A nanobody against an archaeal DsrE family protein

The nanobody covers a patch of an archaeal DsrE family protein where the N-terminus lies beside exposed strand residues and the ends of helices. Charged side chains on those helices surround a less polar centre. All structures and binding outcomes described here are computed predictions, not measurements.

Target sequence: MKTLTIILADGPYISEYAEIAKNIADAALKRYHVNIFLYLDAVHIPRRGQRPAFFADEGGLFADLAERGATIRACSRCAAARGYLAEEDGTRREYHEGIKISSLYDLPDMISESDGVITLCR

Starting nanobody, numbered sequentially along the chain: QVQLVESGGGLVQPGGSLRLSCAASGFTLSEYMMTWVRQAPGKGPEWIAVIYVDGGTDRTDSTKGRFTISRDNAKNTLYLQMTSLKPEDTALYYCAKGPWSPRHRGYRGPGTQVTVSS

Here is the predicted structure of the unmutated complex.
């Protein structure tokens, strides 16, 4: 199975990287399994109830990606540090359905399975 | 409401052929990556094949090219053509909306049983 992994480290609305990741994932989902690994402040992106005044709701954009078959995982240590303690199955109440919190140790497996890796971070 | 209903399983002798069907409702099948997965008794699930949104396909090496995924967009139906069946192919076969991996378990149907036996 052709696989692309996107690693994203910027939180919502602070840079264009979340929207760039969304656009890359939209195009790639036509021909790839797409992994998105959310690191550092990017663990805030999947939160429900975001209401930006002049931007698209980035939480909703990533929920749409997950519905379309993207595998979106937030780093568990980064999420816990920011108040998102995962349930045993990786779910979190504040997160949109289909997006889970997982171990950083899943990232090497994602990379080794991937035909390409894109990192969007400073 | 999203639904997937598999059919076409049954008892078949070794060397036989089957075509499994997966009827989709509540969504347009061609807008999503679709997969076939099997689970033998007492074993974990095994990914078999994928069809991408653009119509490209990929399949597991473990079936040695004997199984082919396809779809009919007009019927909103996914297929698995199985040939040269072996006893080790005995499993519950189900389709899933989206990819199948250790980290991703999407919507799946109840499955159709395939039993390969003399």
């Amino acid at each position: 199975m052709k696989t692309l992994t996107i690693i994203l480290a910027d939180g919502p609305y602070i840079s264009e990287y979340a929207e760039i990741a969304k656009n890359i994932a939209d195009a790639a989902l036509k021909r790839y399994h797409v992994n998105i690994f959310l690191y550092l402040d990017a663990v805030h992106i999947p939160r429900r109830g975001q209401r930006p005044a002049f931007f698209a709701d980035e939480g909703g954009l990533f929920a749409d990606l997950a519905e379309r078959g993207a595998t979106i995982r937030a780093c568990s240590r980064c999420a816990a540090a920011r108040g998102y303690l995962a349930e045993e199955d990786g779910t979190r109440r504040e997160y949109h359905e289909g997006i889970k919190i997982s171990s950083l140790y899943d990232l090497p497996d994602m990379i080794s399975e991937s035909d390409g890796v894109i990192t969007l971070c400073r | 409401q999203v639904q997937l209903v598999e059919s076409g399983g049954g008892l078949v002798q070794p060397g036989g052929s089957l075509r499994l069907s997966c009827a989709a409702s509540g969504f347009t099948l061609s807008e999503y990556m679709m997969t076939w997965v099997r689970q033998a008794p007492g074993k974990g699930p095994e990914w078999i094949a994928v069809i991408y949104v653009d119509g490209g396909t990929d399949r597991t090496d473990s079936t040695k090219g004997r199984f082919t995924i396809s779809r009919d967009n007009a019927k909103n139906t996914l297929y698995l053509q199985m040939t040269s069946l072996k006893p080790e192919d005995t499993a519950l076969y189900y389709c899933a909306k989206g990819p199948w991996s250790p980290r991703h378990r999407g919507y799946r149907g109840p499955g159709t049983q395939v039993t390969v036996s003399s």

In the starting model, the binder's CDR2 runs along target K30 to Y32 and joins framework W47 around target M1. CDR1 meets target H33 and R68, while CDR3 reaches from target E67 across the strands to E113. This sequence is the first working design.

The mutant P99→T replaces a CDR3 proline that rests against target H33 and G69. The result is a large predicted loss, and the nanobody has no reliable placement. Threonine frees the backbone and adds a hydroxyl, either of which may disturb the fit.

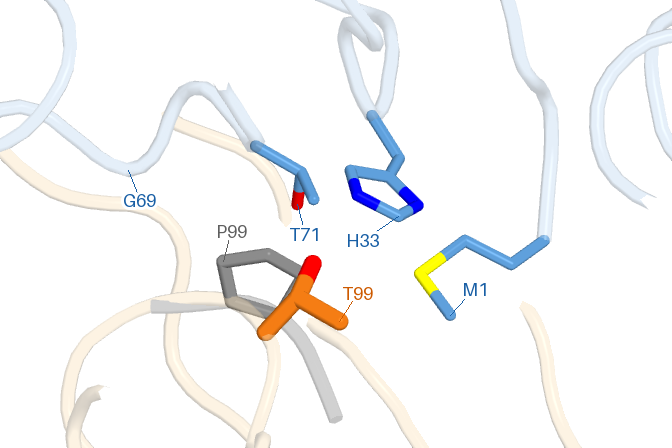
P99→T laid onto the earlier pose, with the old side chain gray, the new one orange and target M1, H33, G69 and T71 blue. Only one of the repeated predictions is pictured each time, with dashes for its possible hydrogen bonds; the text goes by what most predictions agree on, which may be fewer bonds.

V53→Y changes a CDR2 valine that lies against target K30 and shares a backbone hydrogen bond with it. Predicted affinity is far lower. No convincing complex forms, perhaps because the bulky ring keeps the two backbones apart.

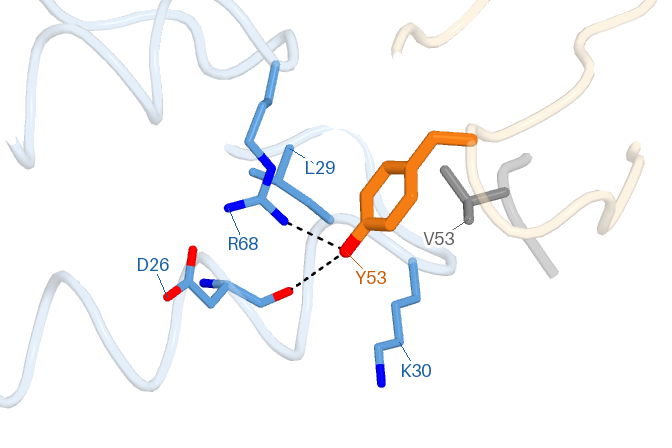
V53→Y beside target D26, L29, K30 and R68.

P99→Q puts a flexible amide in place of the proline over target H33 and G69. This is predicted to weaken binding severely, leaving the pose uncertain. Extra reach and hydrogen-bonding groups apparently cannot replace the compact ring.

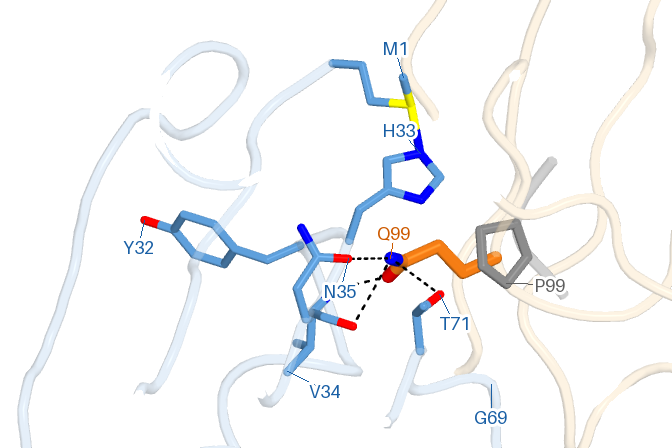
P99→Q among target residues including H33, N35, G69 and T71.

Y52→L alters the CDR2 tyrosine that contacts target M1, R31 and Y32 and hydrogen-bonds to the backbone of target K2. Affinity is expected to fall sharply, and no dependable pose emerges. Leucine stays hydrophobic but lacks the flat ring and hydroxyl that probably seat this loop.

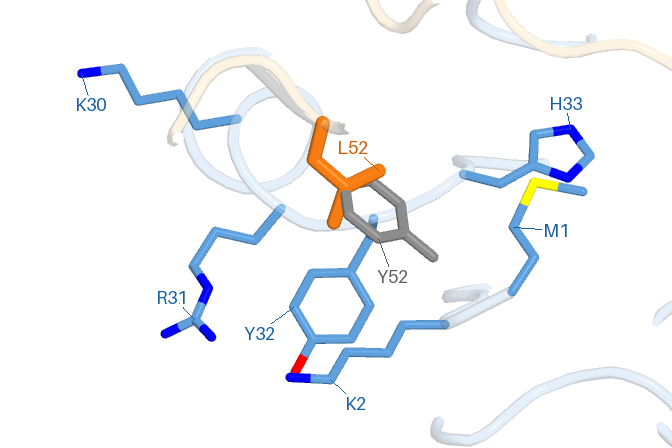
Y52→L laid onto the earlier pose, near target M1, K2, R31 and Y32.

G56→S adds a small side chain at a CDR2 position with no steady target contact. It brings a predicted gain and enters the working design. The serine only grazes target R31, while binder Y32 gains a hydrogen bond to target E67 elsewhere. So light a touch explains little, though replacing flexible glycine may steady the CDR2 turn.

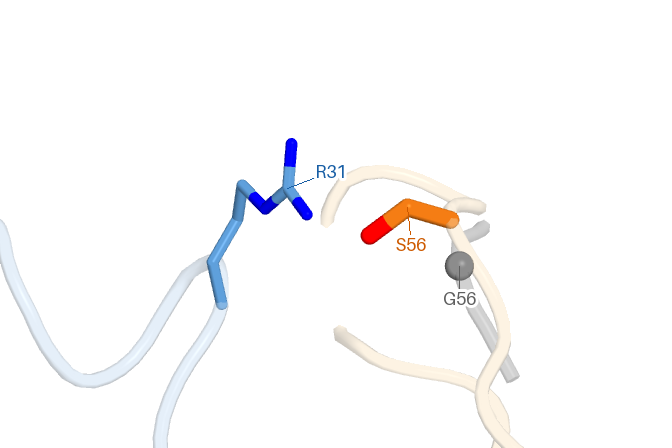
G56→S next to target R31.

With S56 in place, P99→A trims the proline lying on target H33 to a methyl side chain. The substitution is predicted to diminish binding greatly, with no settled pose. Being small and nonpolar seems insufficient here, which points to proline's shape or backbone restraint.

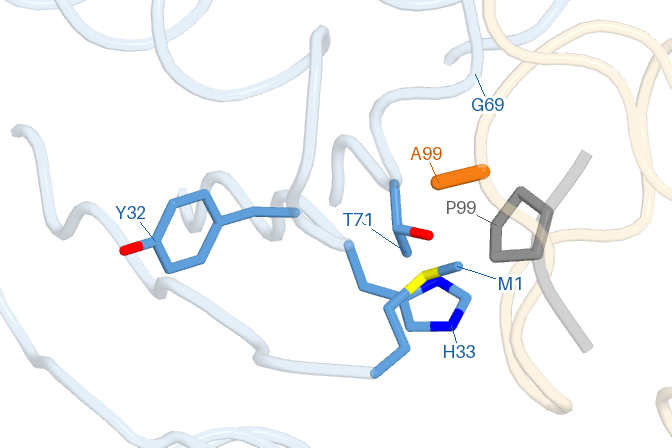
P99→A with target M1, Y32, H33, G69 and T71.

Y52→F removes just the hydroxyl from the tyrosine that bonds to the target's K2 backbone and leans on its R31 and Y32. A large predicted loss follows. The new contacts cannot be trusted, but since the ring is retained, the missing hydrogen bond is the likely cause.

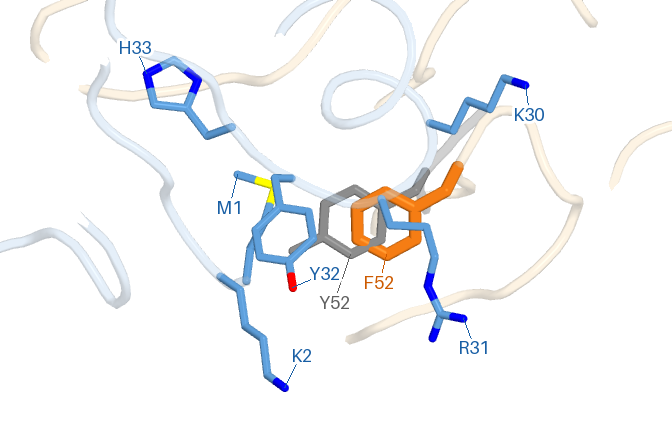
Y52→F facing target M1, K2, R31 and Y32.

R103→S shortens a CDR3 arginine that lies along target D106, D109 and M110, forms a salt bridge with target E113 and bonds through its backbone to target R73. Predicted affinity is lower. Serine keeps only the backbone bond, suggesting that arginine's length and positive charge are useful on this acidic helix.

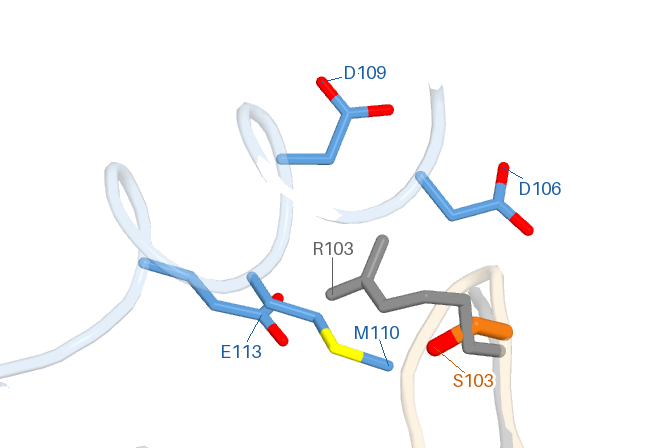
R103→S opposite target D106, D109, M110 and E113.

Y52→W enlarges the aromatic residue that sits on target R31 and Y32 and bonds to the K2 backbone. It is expected to reduce affinity heavily, and the binding mode becomes unclear. The indole can donate a hydrogen bond, but probably from the wrong position, and it needs more room.

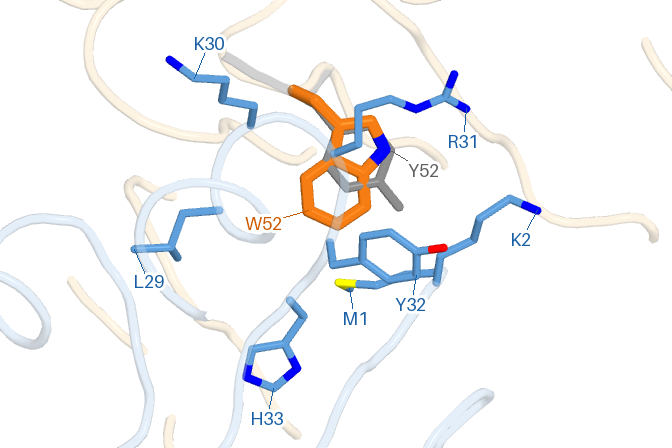
Y52→W superimposed on the earlier pose, with target M1, K2 and L29 to H33.

D58→N neutralizes a CDR2 aspartate that only brushes target M1 and K2 in the working design. The predicted loss is large, with no credible placement. Those faint contacts do not explain it, although attraction to the positive N-terminus or lysine could matter.

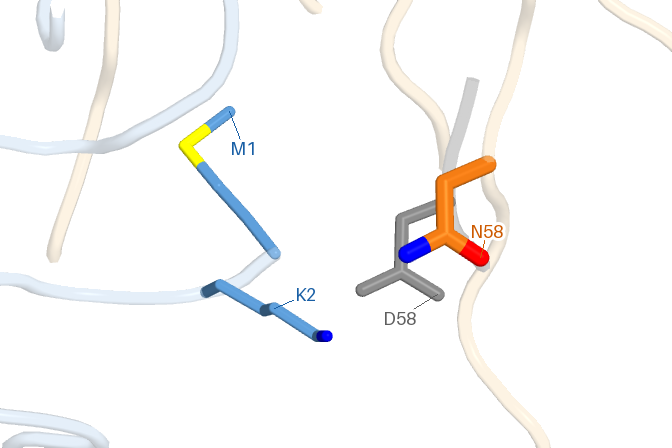
D58→N near target M1 and K2.

D54→Y replaces a CDR2 aspartate that touches target K30 and R31, pairing backbones with the former and forming a salt bridge with the latter. Predicted affinity is much lower, and the complex is poorly defined. Lost charge pairing and added bulk are both plausible causes beside these basic residues.

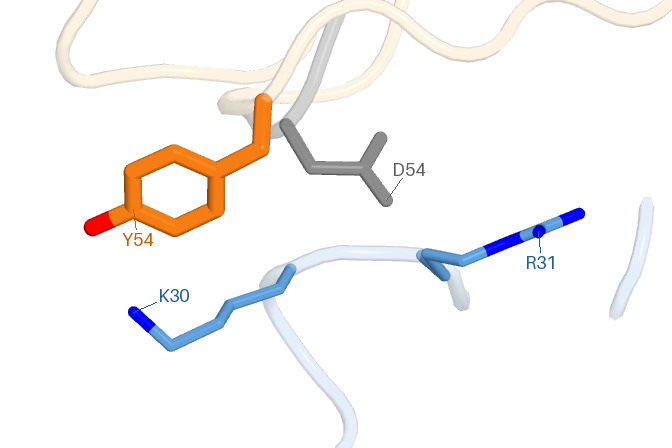
D54→Y laid onto the earlier pose beside target K30 and R31.

S101→T adds a methyl group to a CDR3 serine that makes no consistent contact with the target. This is predicted to strengthen binding, so the working design now carries S56 and T101. The threonine meets target M1, as do binder M33 and V50, and binder H104 settles against target G69. The methyl probably helps complete a nonpolar pocket around the methionine.

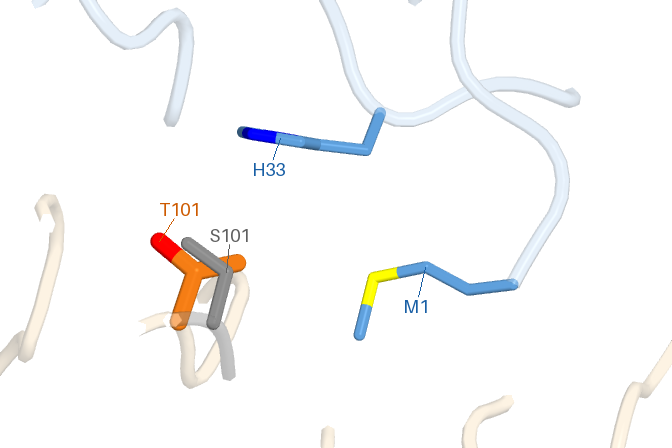
S101→T with target M1 and H33.

In the binder's CDR1, Y32→Q exchanges a tyrosine that lies against target E67 and R68 and hydrogen-bonds to E67. The mutant shows a predicted loss. Glutamine bonds to the E67 backbone but gives up the packing, and binder M33 and V50 lose touch with target M1. The ring may therefore help orient the wider interface.

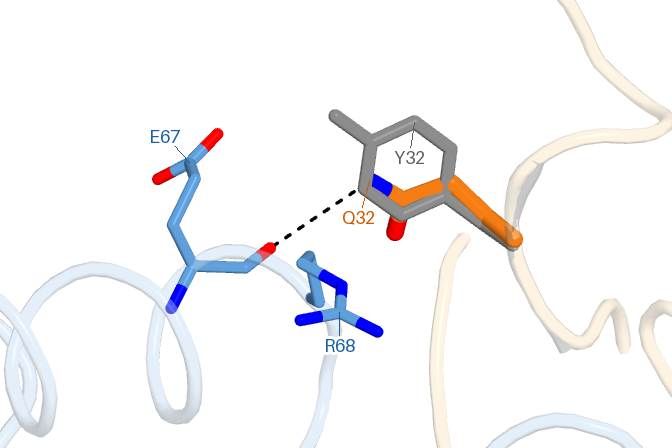
Binder Y32→Q beside target E67 and R68.

V50→I lengthens a CDR2 valine in contact with target M1. Binding is predicted to weaken greatly, and no reliable pose remains. The space around the methionine may be too tight for even one more carbon at this position.

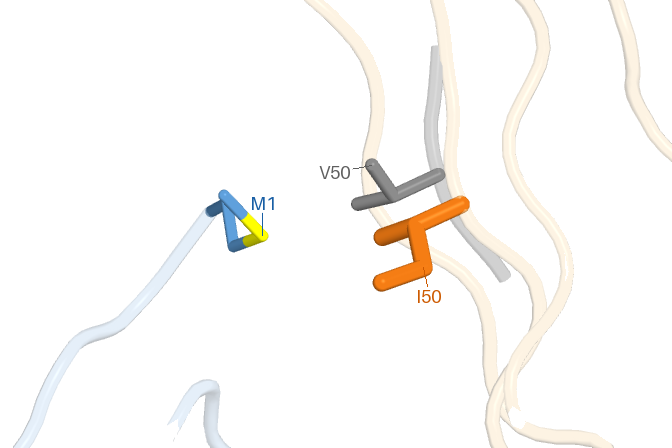
V50→I next to target M1.

Y52→F is now made with T101 present, where the tyrosine contacts target K2, R31 and Y32 and still bonds to the K2 backbone. Predicted affinity is again far lower, with the placement unresolved. Closer packing around target M1 apparently does not make the hydroxyl dispensable.

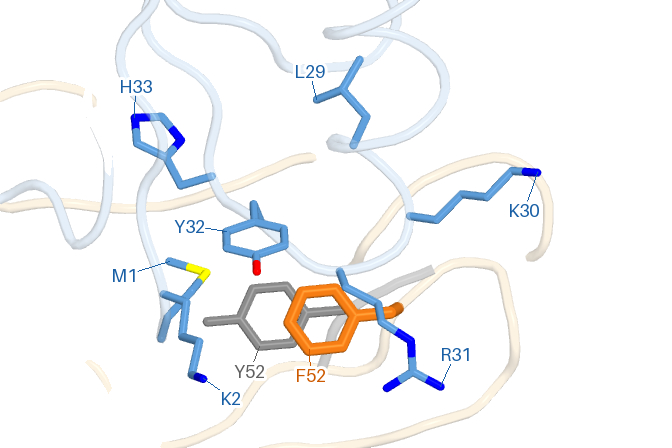
Y52→F with target M1, K2 and L29 to H33.

P99→I puts a branched hydrophobic residue where proline meets target H33 and G69. It is expected to reduce affinity steeply and yields no trustworthy complex. Since polar, small and larger nonpolar replacements fare alike, the proline ring itself is probably what suits this site.

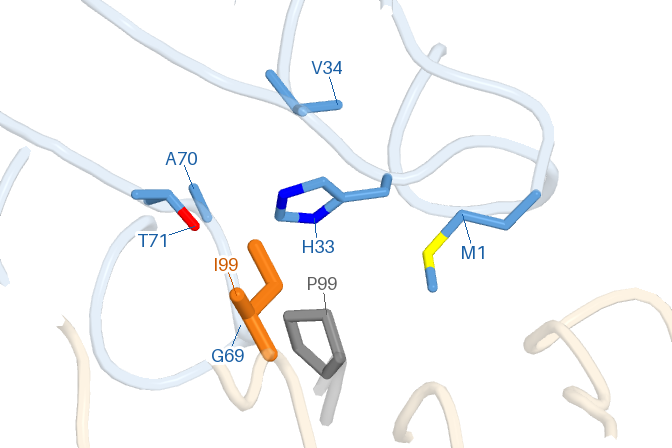
P99→I overlaid on the earlier pose, near target H33, G69, A70 and T71.

T101→Y swaps the threonine touching target M1 for a large aromatic residue. The substitution is predicted to diminish binding drastically. Its contacts are uncertain, but a space that favors threonine over serine may well be too small for tyrosine.

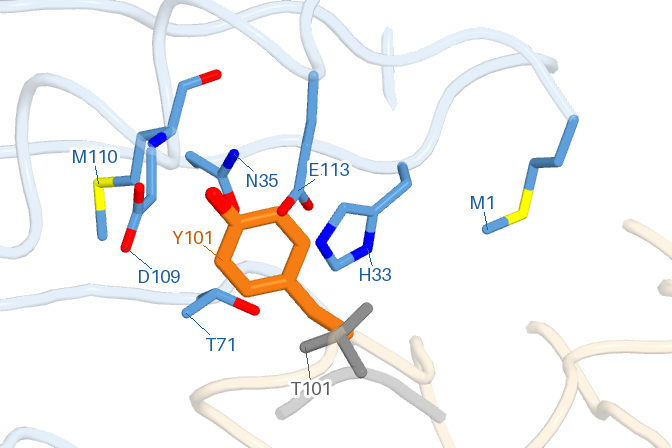
T101→Y among target residues including M1, H33, N35, M110 and E113.

The best design of the series is G56→S + S101→T, with far higher predicted affinity than the start.

Its sequence: QVQLVESGGGLVQPGGSLRLSCAASGFTLSEYMMTWVRQAPGKGPEWIAVIYVDGSTDRTDSTKGRFTISRDNAKNTLYLQMTSLKPEDTALYYCAKGPWTPRHRGYRGPGTQVTVSS

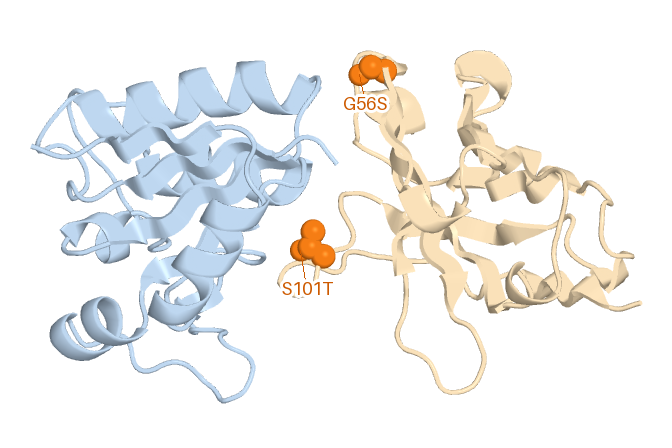
The final complex, with the target pale blue, the binder pale orange and the side chains from G56→S + S101→T as orange spheres.

The predictions favor a binder that closely encloses the target's N-terminus. Binder M33, W47, V50 and T101 surround target M1, with small branched side chains preferred at 50 and 101. Binder Y52 supplies a ring and a hydroxyl for the target's K2 backbone, and aspartate is favored over its amide at 58. Binder V53 and D54 pair with the backbone of target K30, and serine is preferred to glycine at nearby 56.

Across the rest of the patch, the models favor proline at binder position 99 over target H33 and G69, tyrosine at 32 against target E67 and R68, and a long positive side chain at 103 toward target E113. Binder K97 and H104 contact target E67 and T71 respectively, but neither is varied here. The predictions argue against added bulk at binder positions 50, 53 and 54, a ring as large as tyrosine at 101, removing charge at 54, 58 or 103, and replacing Y52 or P99.